The target is an acyl carrier protein from Bacillales, and the sequence used here may be just one domain of it. Proteins of this family hold growing acyl chains during biosynthesis.

Target sequence: MDISQAVRLLLSNQGCGLLPVEEIQDGSLLYEIGFDSLRYMELVVLLEEQFAFEFQDDQLEISEATSVSDIIKTVQGSVQA

The binder is a nanobody, numbered sequentially along its chain rather than by an antibody scheme.

Starting nanobody: QVQLVESGGGLVRPGGSLRLSCAASGSTFGLFLMGWYRQAPGKQRELVARITLYGTIRYADSVKGRFTISRDNAKNAVYLQMNSLKPEDTAVYYCNATIFRGRRYQYWGQGTQVTVSS

The two are predicted to dock like this:
């Protein structure tokens, strides 16, 4: 399972999200798929555990412009480091 | 400041049960993650179980099916029911809490001894 698919599963109702995985697109905004700050922190915990890295403090907040693609890129960058 | 107070440890025979409790007090705004770690003599501290604010649970493989973590958000408390205890469960058990306030802060309890011995 690649990182992109793993992230989408965690964003879905199979993880900590509200929607089926097939309704989660890379261009979707986290706000649009039902993520607020608390739900985002749950995602952070799940990602750190699955990929064995720690988010930096400045990555613990999301905005209305934060997308699924942004999260995937953050995880990809952190795993390569 | 956050203080974590553990209780419920003790000496028990193999196959027995214990229930650990941990209450967080003080400035608990942003309390997000609570859990239990353990450390046996000469070993590194390891995760036993953790539970998020939304109730998502993770167990160490060695305790699955035997231990149950639960949480009371109104009391800022976490509990660990330990059944079918084995000698290898002998360790000091530490409560851990993570609070998010712009960054993550971790707090640890003083630990409670669990000894499983014939």
């Amino acid at each position: 399972m690649d990182i992109s698919q793993a992230v989408r599963l965690l964003l879905s109702n199979q993880g900590c999200g509200l929607l089926p995985v097939e309704e989660i697109q890379d261009g979707s905004l986290l706000y649009e798929i039902g993520f607020d700050s608390l739900r985002y922190m749950e995602l952070v915990v799940l990602l750190e555990e699955q990929f064995a890295f720690e988010f930096q403090d400045d990555q613990l907040e999301i905005s209305e412009a934060t997308s699924v693609s942004d999260i995937i890129k953050t995880v990809q960058g952190s795993v390569q480091a | 400041q956050v203080q974590l107070v553990e209780s419920g440890g003790g000496l028990v025979r193999p196959g027995g049960s214990l229930r650990l409790s941990c209450a967080a007090s003080g400035s608990t705004f942003g309390l997000f993650l609570m859990g239990w770690y353990r450390q046996a003599p000469g070993k590194q501290r390891e995760l036993v179980a953790r539970i998020t604010l939304y109730g998502t649970i993770r167990y160490a493989d060695s305790v699955k099916g035997r231990f149950t973590i639960s949480r009371d958000n109104a009391k800022n408390a976490v509990y660990l029911q330990m059944n079918s205890l084995k000698p290898e469960d002998t360790a000091v058990y530490y409560c851990n809490a993570t609070i998010f306030r712009g960054r993550r802060y971790q707090y640890w309890g003083q630990g409670t001894q669990v000894t499983v011995s014939s």

The site is largely helical. The target offers a hydrophobic patch of L38, M41, V45, L46 and L60, with R39 and the acidic E42, E48, E49 and D57 in and around it. All structures here are models, and all binding outcomes are predictions drawn from them rather than measurements. Each step changes the parent, meaning the best design so far.

## Step 1: F100M+R104V

In the binder's CDR3, F100 rests on target M41 and L60, while R104 forms a salt bridge with target E48 and a hydrogen bond to the backbone of F55. The variant comes out behind in the prediction, and the model cannot place it reliably. Losing the ring, the charge or both may be responsible.

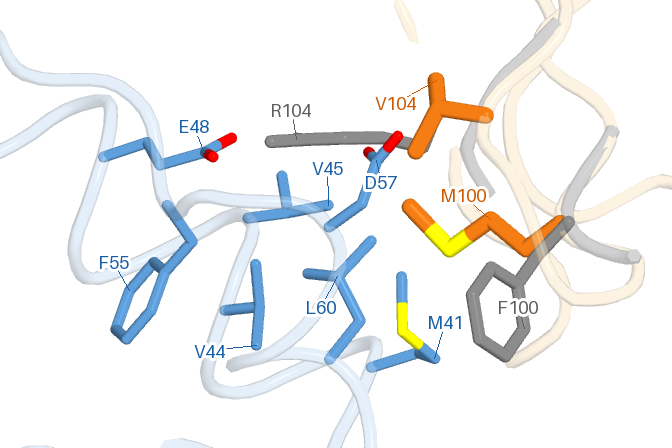
F100M+R104V overlaid on the parent's pose near target M41, E48, F55 and L60, with old side chains in gray, new ones in orange and target residues in blue. Dashes in these pictures mark polar contacts in a single prediction; only those that persist from model to model count as bonds in the text.

## Step 2: G30Q+L53F

G30 in CDR1 has no persistent contact, and L53 in CDR2 leans on target L38. This pair comes out ahead in the prediction and becomes the parent.

Q30 makes no lasting contact either, but F53 spreads across target L38, M41 and E42. Binder L31 now meets L38 and F100 reaches V45, while F32 leaves V45 and R103 loses its salt bridge to D57. The broader ring plausibly covers the patch better, although Q30 could contribute by altering its loop.

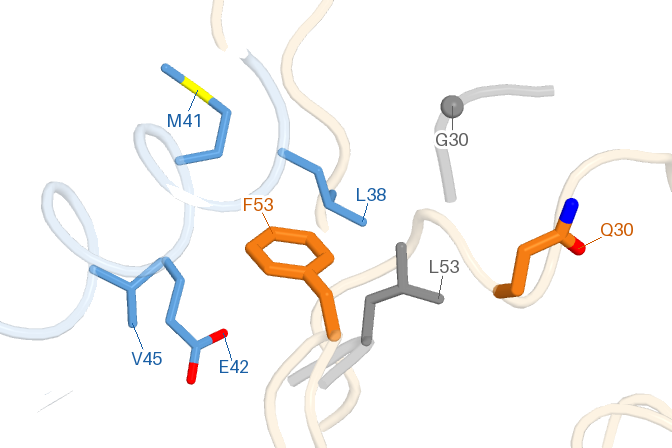
G30Q+L53F with target L38, M41, E42 and V45.

## Step 3: R50V+R104Y

Binder R50 and R104 form salt bridges with target E49 and E48, respectively. Replacing both puts the design far behind in the prediction, with no dependable pose. Neither new side chain is positive, so lost charge pairing is a likely cause, though the two changes cannot be separated.

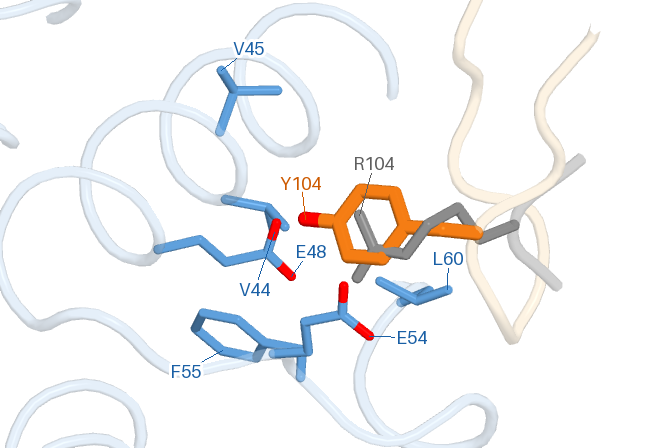
R104Y overlaid on the parent's pose near target V45, E48 and F55.

## Step 4: Y54F

Y54 in CDR2 lies against target L38, R39 and E42, and phenylalanine removes only its hydroxyl. The variant comes out far behind in the prediction and has no well-defined placement. A polar group may suit the charged surroundings, but the parent shows no Y54 hydrogen bond that would explain so large a loss.

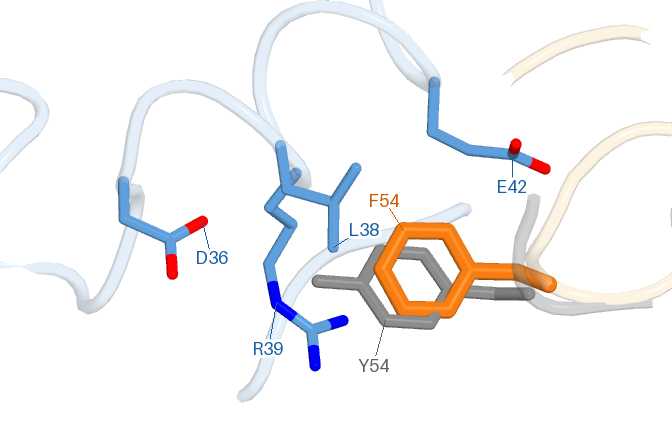
Y54F beside target D36, L38, R39 and E42.

## Step 5: F53P+R58H

Binder F53 covers target L38, M41 and E42, and R58 lies along target E49 in a salt bridge. In the prediction, the pair comes out behind.

P53 reaches only L38, and H58 trades E49 for a hydrogen bond to E42 and contact with L46. Binder Y54 gains a hydrogen bond to target D36, but T52 loses its bond to E42, and L31 and L33 come off L38 and V45. The new polar contacts apparently do not repay the lost packing and charge pairing.

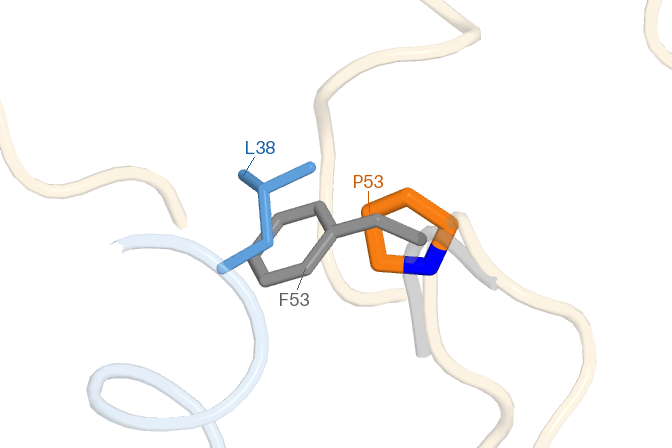
F53P next to target L38, with the parent overlaid on the variant's pose.

## Step 6: R58A+F100L

Binder R58 pairs with target E49, while F100 sits on target M41, V45 and L60. The prediction leaves this variant far behind, without a reliable binding position. Alanine cannot make the salt bridge and leucine offers less surface than a ring, so either change could be costly.

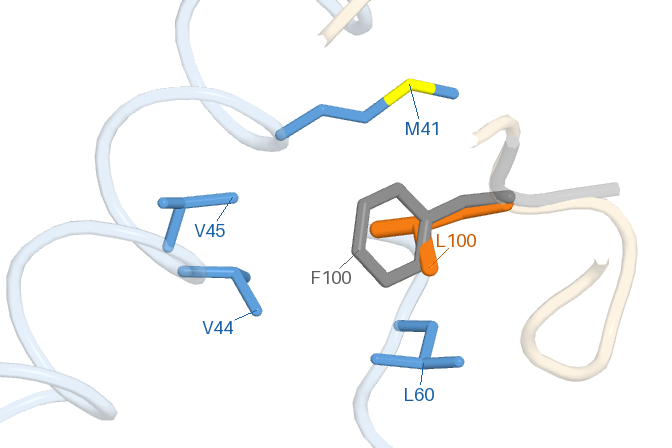
F100L among target M41, V44, V45 and L60.

## Step 7: Y54F+T56S

Y54 contacts target L38, R39 and E42, and nearby binder T56 hydrogen-bonds to E42. The design comes out behind in the prediction.

F54 keeps the tyrosine's neighbors, but S56 only grazes target E42 and L46. Binder F32 moves onto L38, M41 and E42, as L31 leaves L38 and F53 leaves M41 and E42. The lost hydrogen bond may matter, yet the setback is milder than with Y54F alone, which the contacts do not explain.

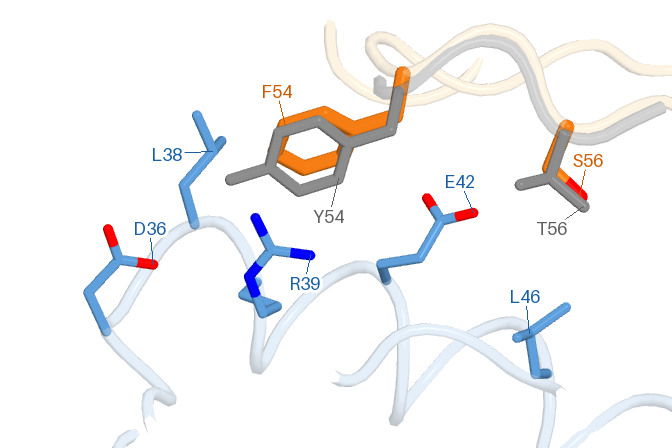
Y54F+T56S with target L38, R39, E42 and L46.

## Step 8: F53W+G102H

Binder F53 spans target L38, M41 and E42, whereas G102 in CDR3 just brushes target D57 and E61. Enlarging both brings the design out behind in the prediction.

W53 hardly reaches L38, and H102 adds no firm contact. Binder F32 takes over L38, M41 and E42, and L31 loses L38. Tryptophan may be too bulky to sit as phenylalanine does, though H102 could share the cost.

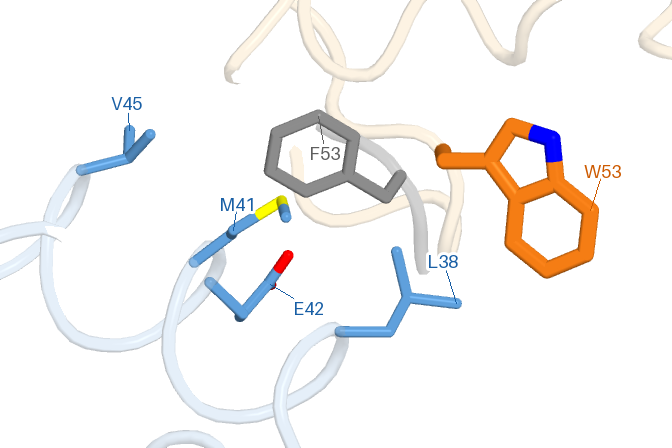
F53W near target L38, M41, E42 and V45.

## Step 9: Y54D+R103Y

Binder Y54 rests on target L38, R39 and E42, and R103 lies against target D57. This combination comes out far behind in the prediction, and its pose is uncertain. Aspartate removes a ring and brings negative charge near E42, while R103Y removes positive charge near D57. Both would seem ill suited to an acidic surface.

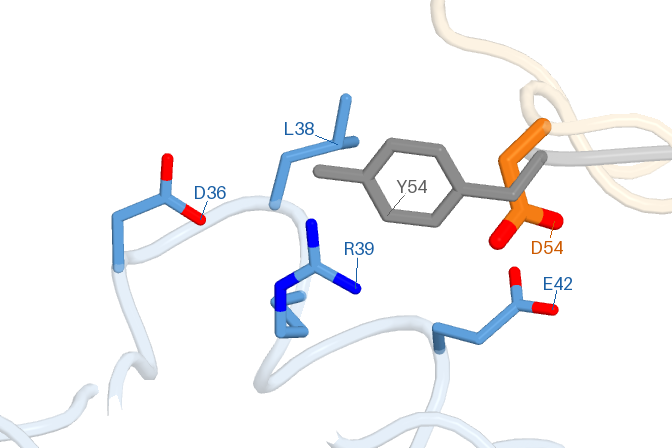
Y54D overlaid on the parent's pose near target D36, L38, R39 and E42.

## Step 10: F53K

Lysine replaces the binder ring that covers target L38, M41 and E42. Far behind is where it comes out in the prediction, with no convincing pose. Although E42 offers an opposite charge, this position probably needs a nonpolar surface against L38 and M41 more than it needs an ion pair.

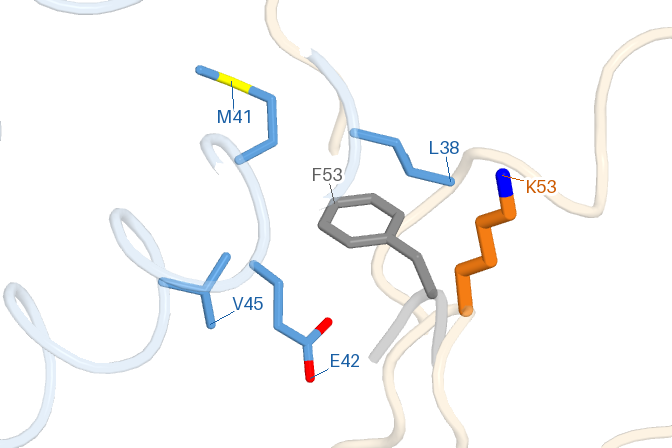
F53K overlaid on the parent's pose near target L38, M41 and E42.

## Step 11: Y54T+R104L

Binder Y54 touches target L38, R39 and E42, and R104 bridges to target E48. The variant comes out far behind in the prediction and cannot be docked with confidence. Threonine keeps a hydroxyl but lacks the ring's reach, and leucine cannot pair with E48. Either loss could account for the result.

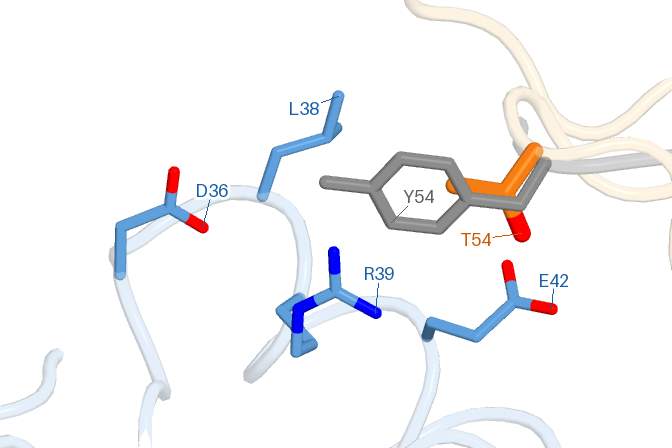
Y54T overlaid on the parent's pose near target L38, R39 and E42.

## Step 12: Y54V

A short, branched side chain replaces the binder tyrosine lying on target L38, R39 and E42. In the prediction it comes out far behind, with no settled placement. Valine has neither a flat face nor a polar group, which suggests that hydrophobicity alone is insufficient here.

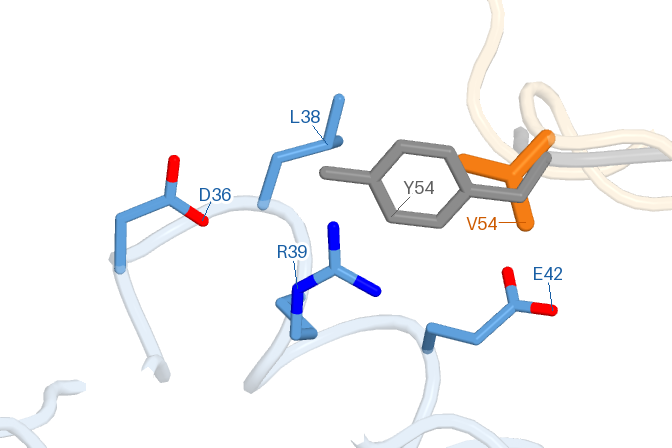
Y54V overlaid on the parent's pose near target L38, R39 and E42.

## Step 13: G102E

Binder G102 makes only glancing contact with target D57 and E61. Glutamate here comes out behind in the prediction.

E102 remains at the margin. Binder F32 gains target M41, E42 and V45, while F53 gives up M41 and E42, and L31 gives up L38. Charge repulsion is possible, but the H102 variant also trails, so the loop may simply favor glycine's flexibility.

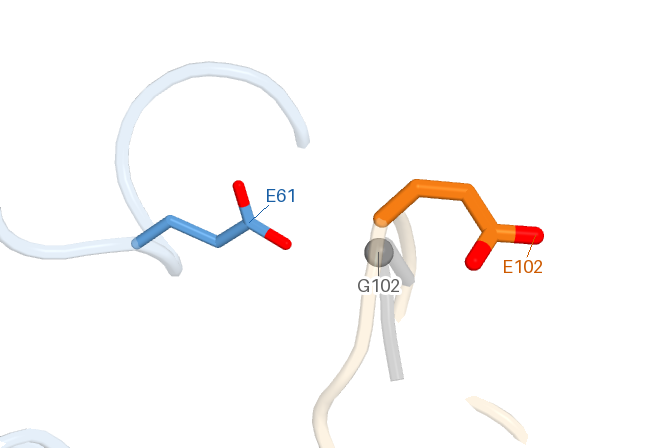
G102E beside target E61.

## Step 14: F100Y

This change adds a hydroxyl to the binder ring resting on target M41, V45 and L60. It comes out about level in the prediction, and the parent is kept.

Y100 has the same partners, and binder R104 gains contact and a salt bridge with target E54, to no evident benefit. The shared ring probably does the work.

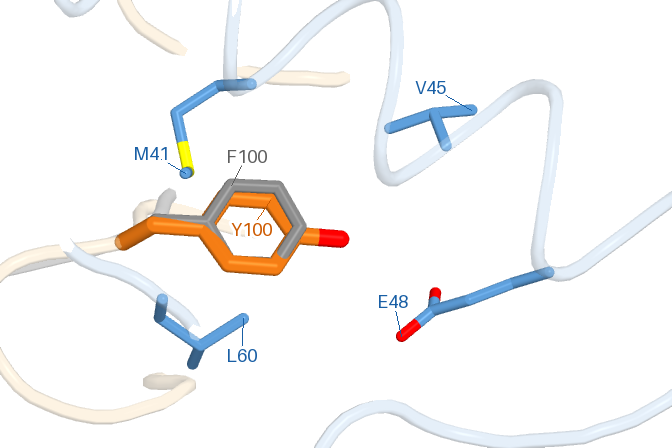
F100Y with target M41, V45, E48 and L60.

## Step 15: R50Y+F53K

Binder R50 pairs with target E49, and F53 covers target L38, M41 and E42. The prediction puts the variant far behind and yields no trustworthy pose. F53K does this by itself, so the step says little about R50Y.

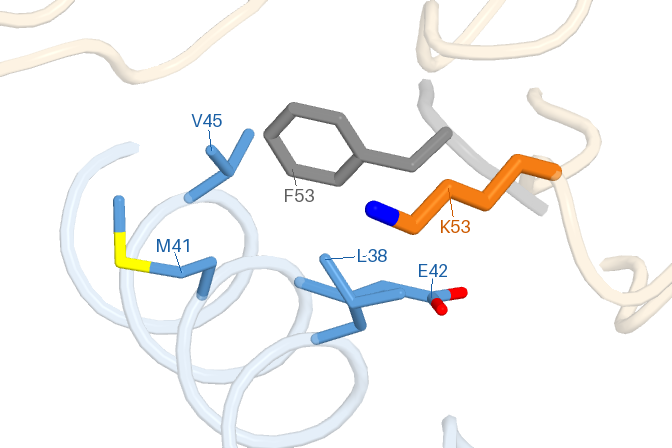
F53K among target L38, M41, E42 and V45.

## Step 16: Y54F+F100H

Binder Y54 meets target L38, R39 and E42, while F100 meets M41, V45 and L60. Together the changes come out far behind in the prediction, leaving the pose unresolved. Histidine may be too polar for the surface under F100, but Y54F alone is enough to give such a result.

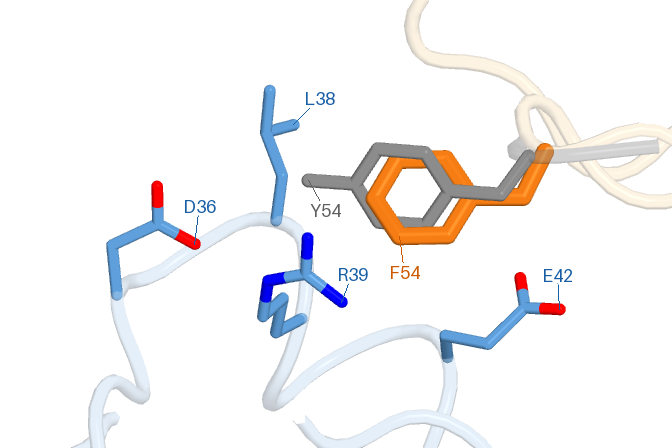
Y54F near target D36, L38, R39 and E42.

## Step 17: Y54W

A larger ring system replaces the binder tyrosine at target L38, R39 and E42. The design comes out far behind in the prediction, without a credible placement. Tryptophan is aromatic and can donate a hydrogen bond, so its size or shape is the likelier obstacle.

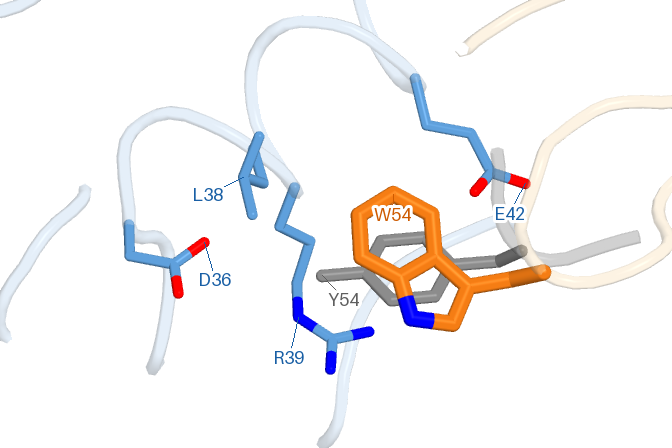
Y54W beside target D36, L38, R39 and E42.

## Step 18: F32Y

F32 in CDR1 has no consistent target contact in the parent. Tyrosine comes out ahead in the prediction, and this variant becomes the parent.

Y32 has no consistent contact either, and binder R58 loses its packing against target E49. The contacts do not explain the gain, though a hydroxyl might suit an exposed position or help steady the loop.

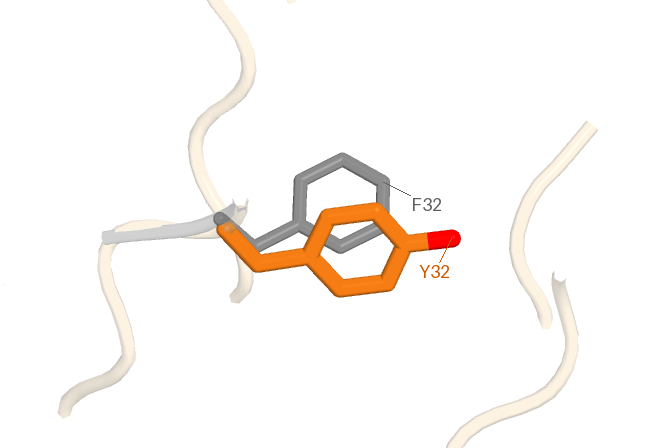
F32Y, with no target residue close enough to be drawn.

## Step 19: F29D+Y54H

F29 in CDR1 makes no lasting contact, while Y54 lies on target L38, R39 and E42. In the prediction this pair comes out ahead, and it is carried forward.

D29 also lacks a lasting contact. H54 keeps the tyrosine's packing, adds hydrogen bonds to R39 and E42, and makes a backbone hydrogen bond with E42. Binder Y32 settles onto target M41 and V45, and T56 onto L46, while L31 leaves L38 and F53 leaves M41 and E42. A compact ring that can both donate and accept hydrogen bonds plausibly suits these charged neighbors, but a contribution from D29 cannot be excluded.

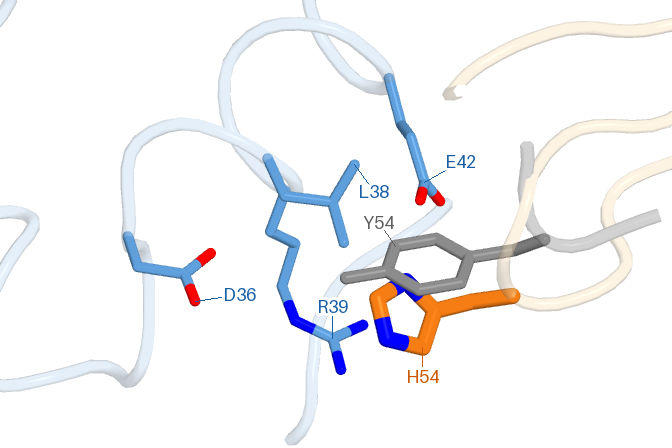
Y54H with target D36, L38, R39 and E42.

## The resulting design

The best design carries F29D+G30Q+F32Y+L53F+Y54H. It comes out far ahead of the starting nanobody in the prediction, and its modeled interface is moderately confident.

Final nanobody: QVQLVESGGGLVRPGGSLRLSCAASGSTDQLYLMGWYRQAPGKQRELVARITFHGTIRYADSVKGRFTISRDNAKNAVYLQMNSLKPEDTAVYYCNATIFRGRRYQYWGQGTQVTVSS

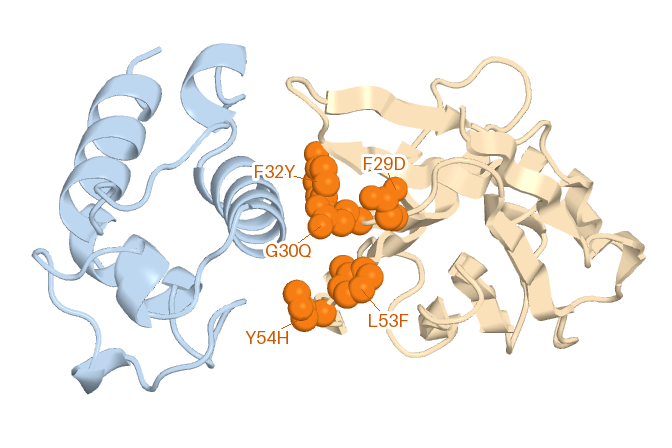
The whole final complex, with the target in pale blue, the binder in pale orange and side chains that differ from the start as orange spheres.

## What this target wants from a binder

The predictions favor aromatic cover for the hydrophobic patch. In the final model, binder F53 sits on target L38, Y32 on M41 and V45, and F100 on M41, L60 and E61, supported by L33 on V45 and T56 on L46. Tyrosine is favored over phenylalanine at binder position 32 and does about as well at 100. At 53, lysine is strongly disfavored, and the paired changes that include proline or tryptophan also trail.

At target R39 and E42, the predictions favor a modestly sized ring with a polar group at binder position 54. Histidine, tested alongside D29, appears in the best design, and tyrosine also serves. Phenylalanine, valine and tryptophan each fare poorly alone, as do aspartate and threonine in combinations. Binder T52 supplies a further hydrogen bond to E42.

Along the acidic edge, the predictions favor keeping binder R50 and R58 against target E49, and R104 against E48 and the backbone of F55. Every variant lacking one of these arginines comes out behind, although each carries a second change. Glycine remains the preferred residue at binder position 102, where glutamate beside target D57 and E61 is best avoided.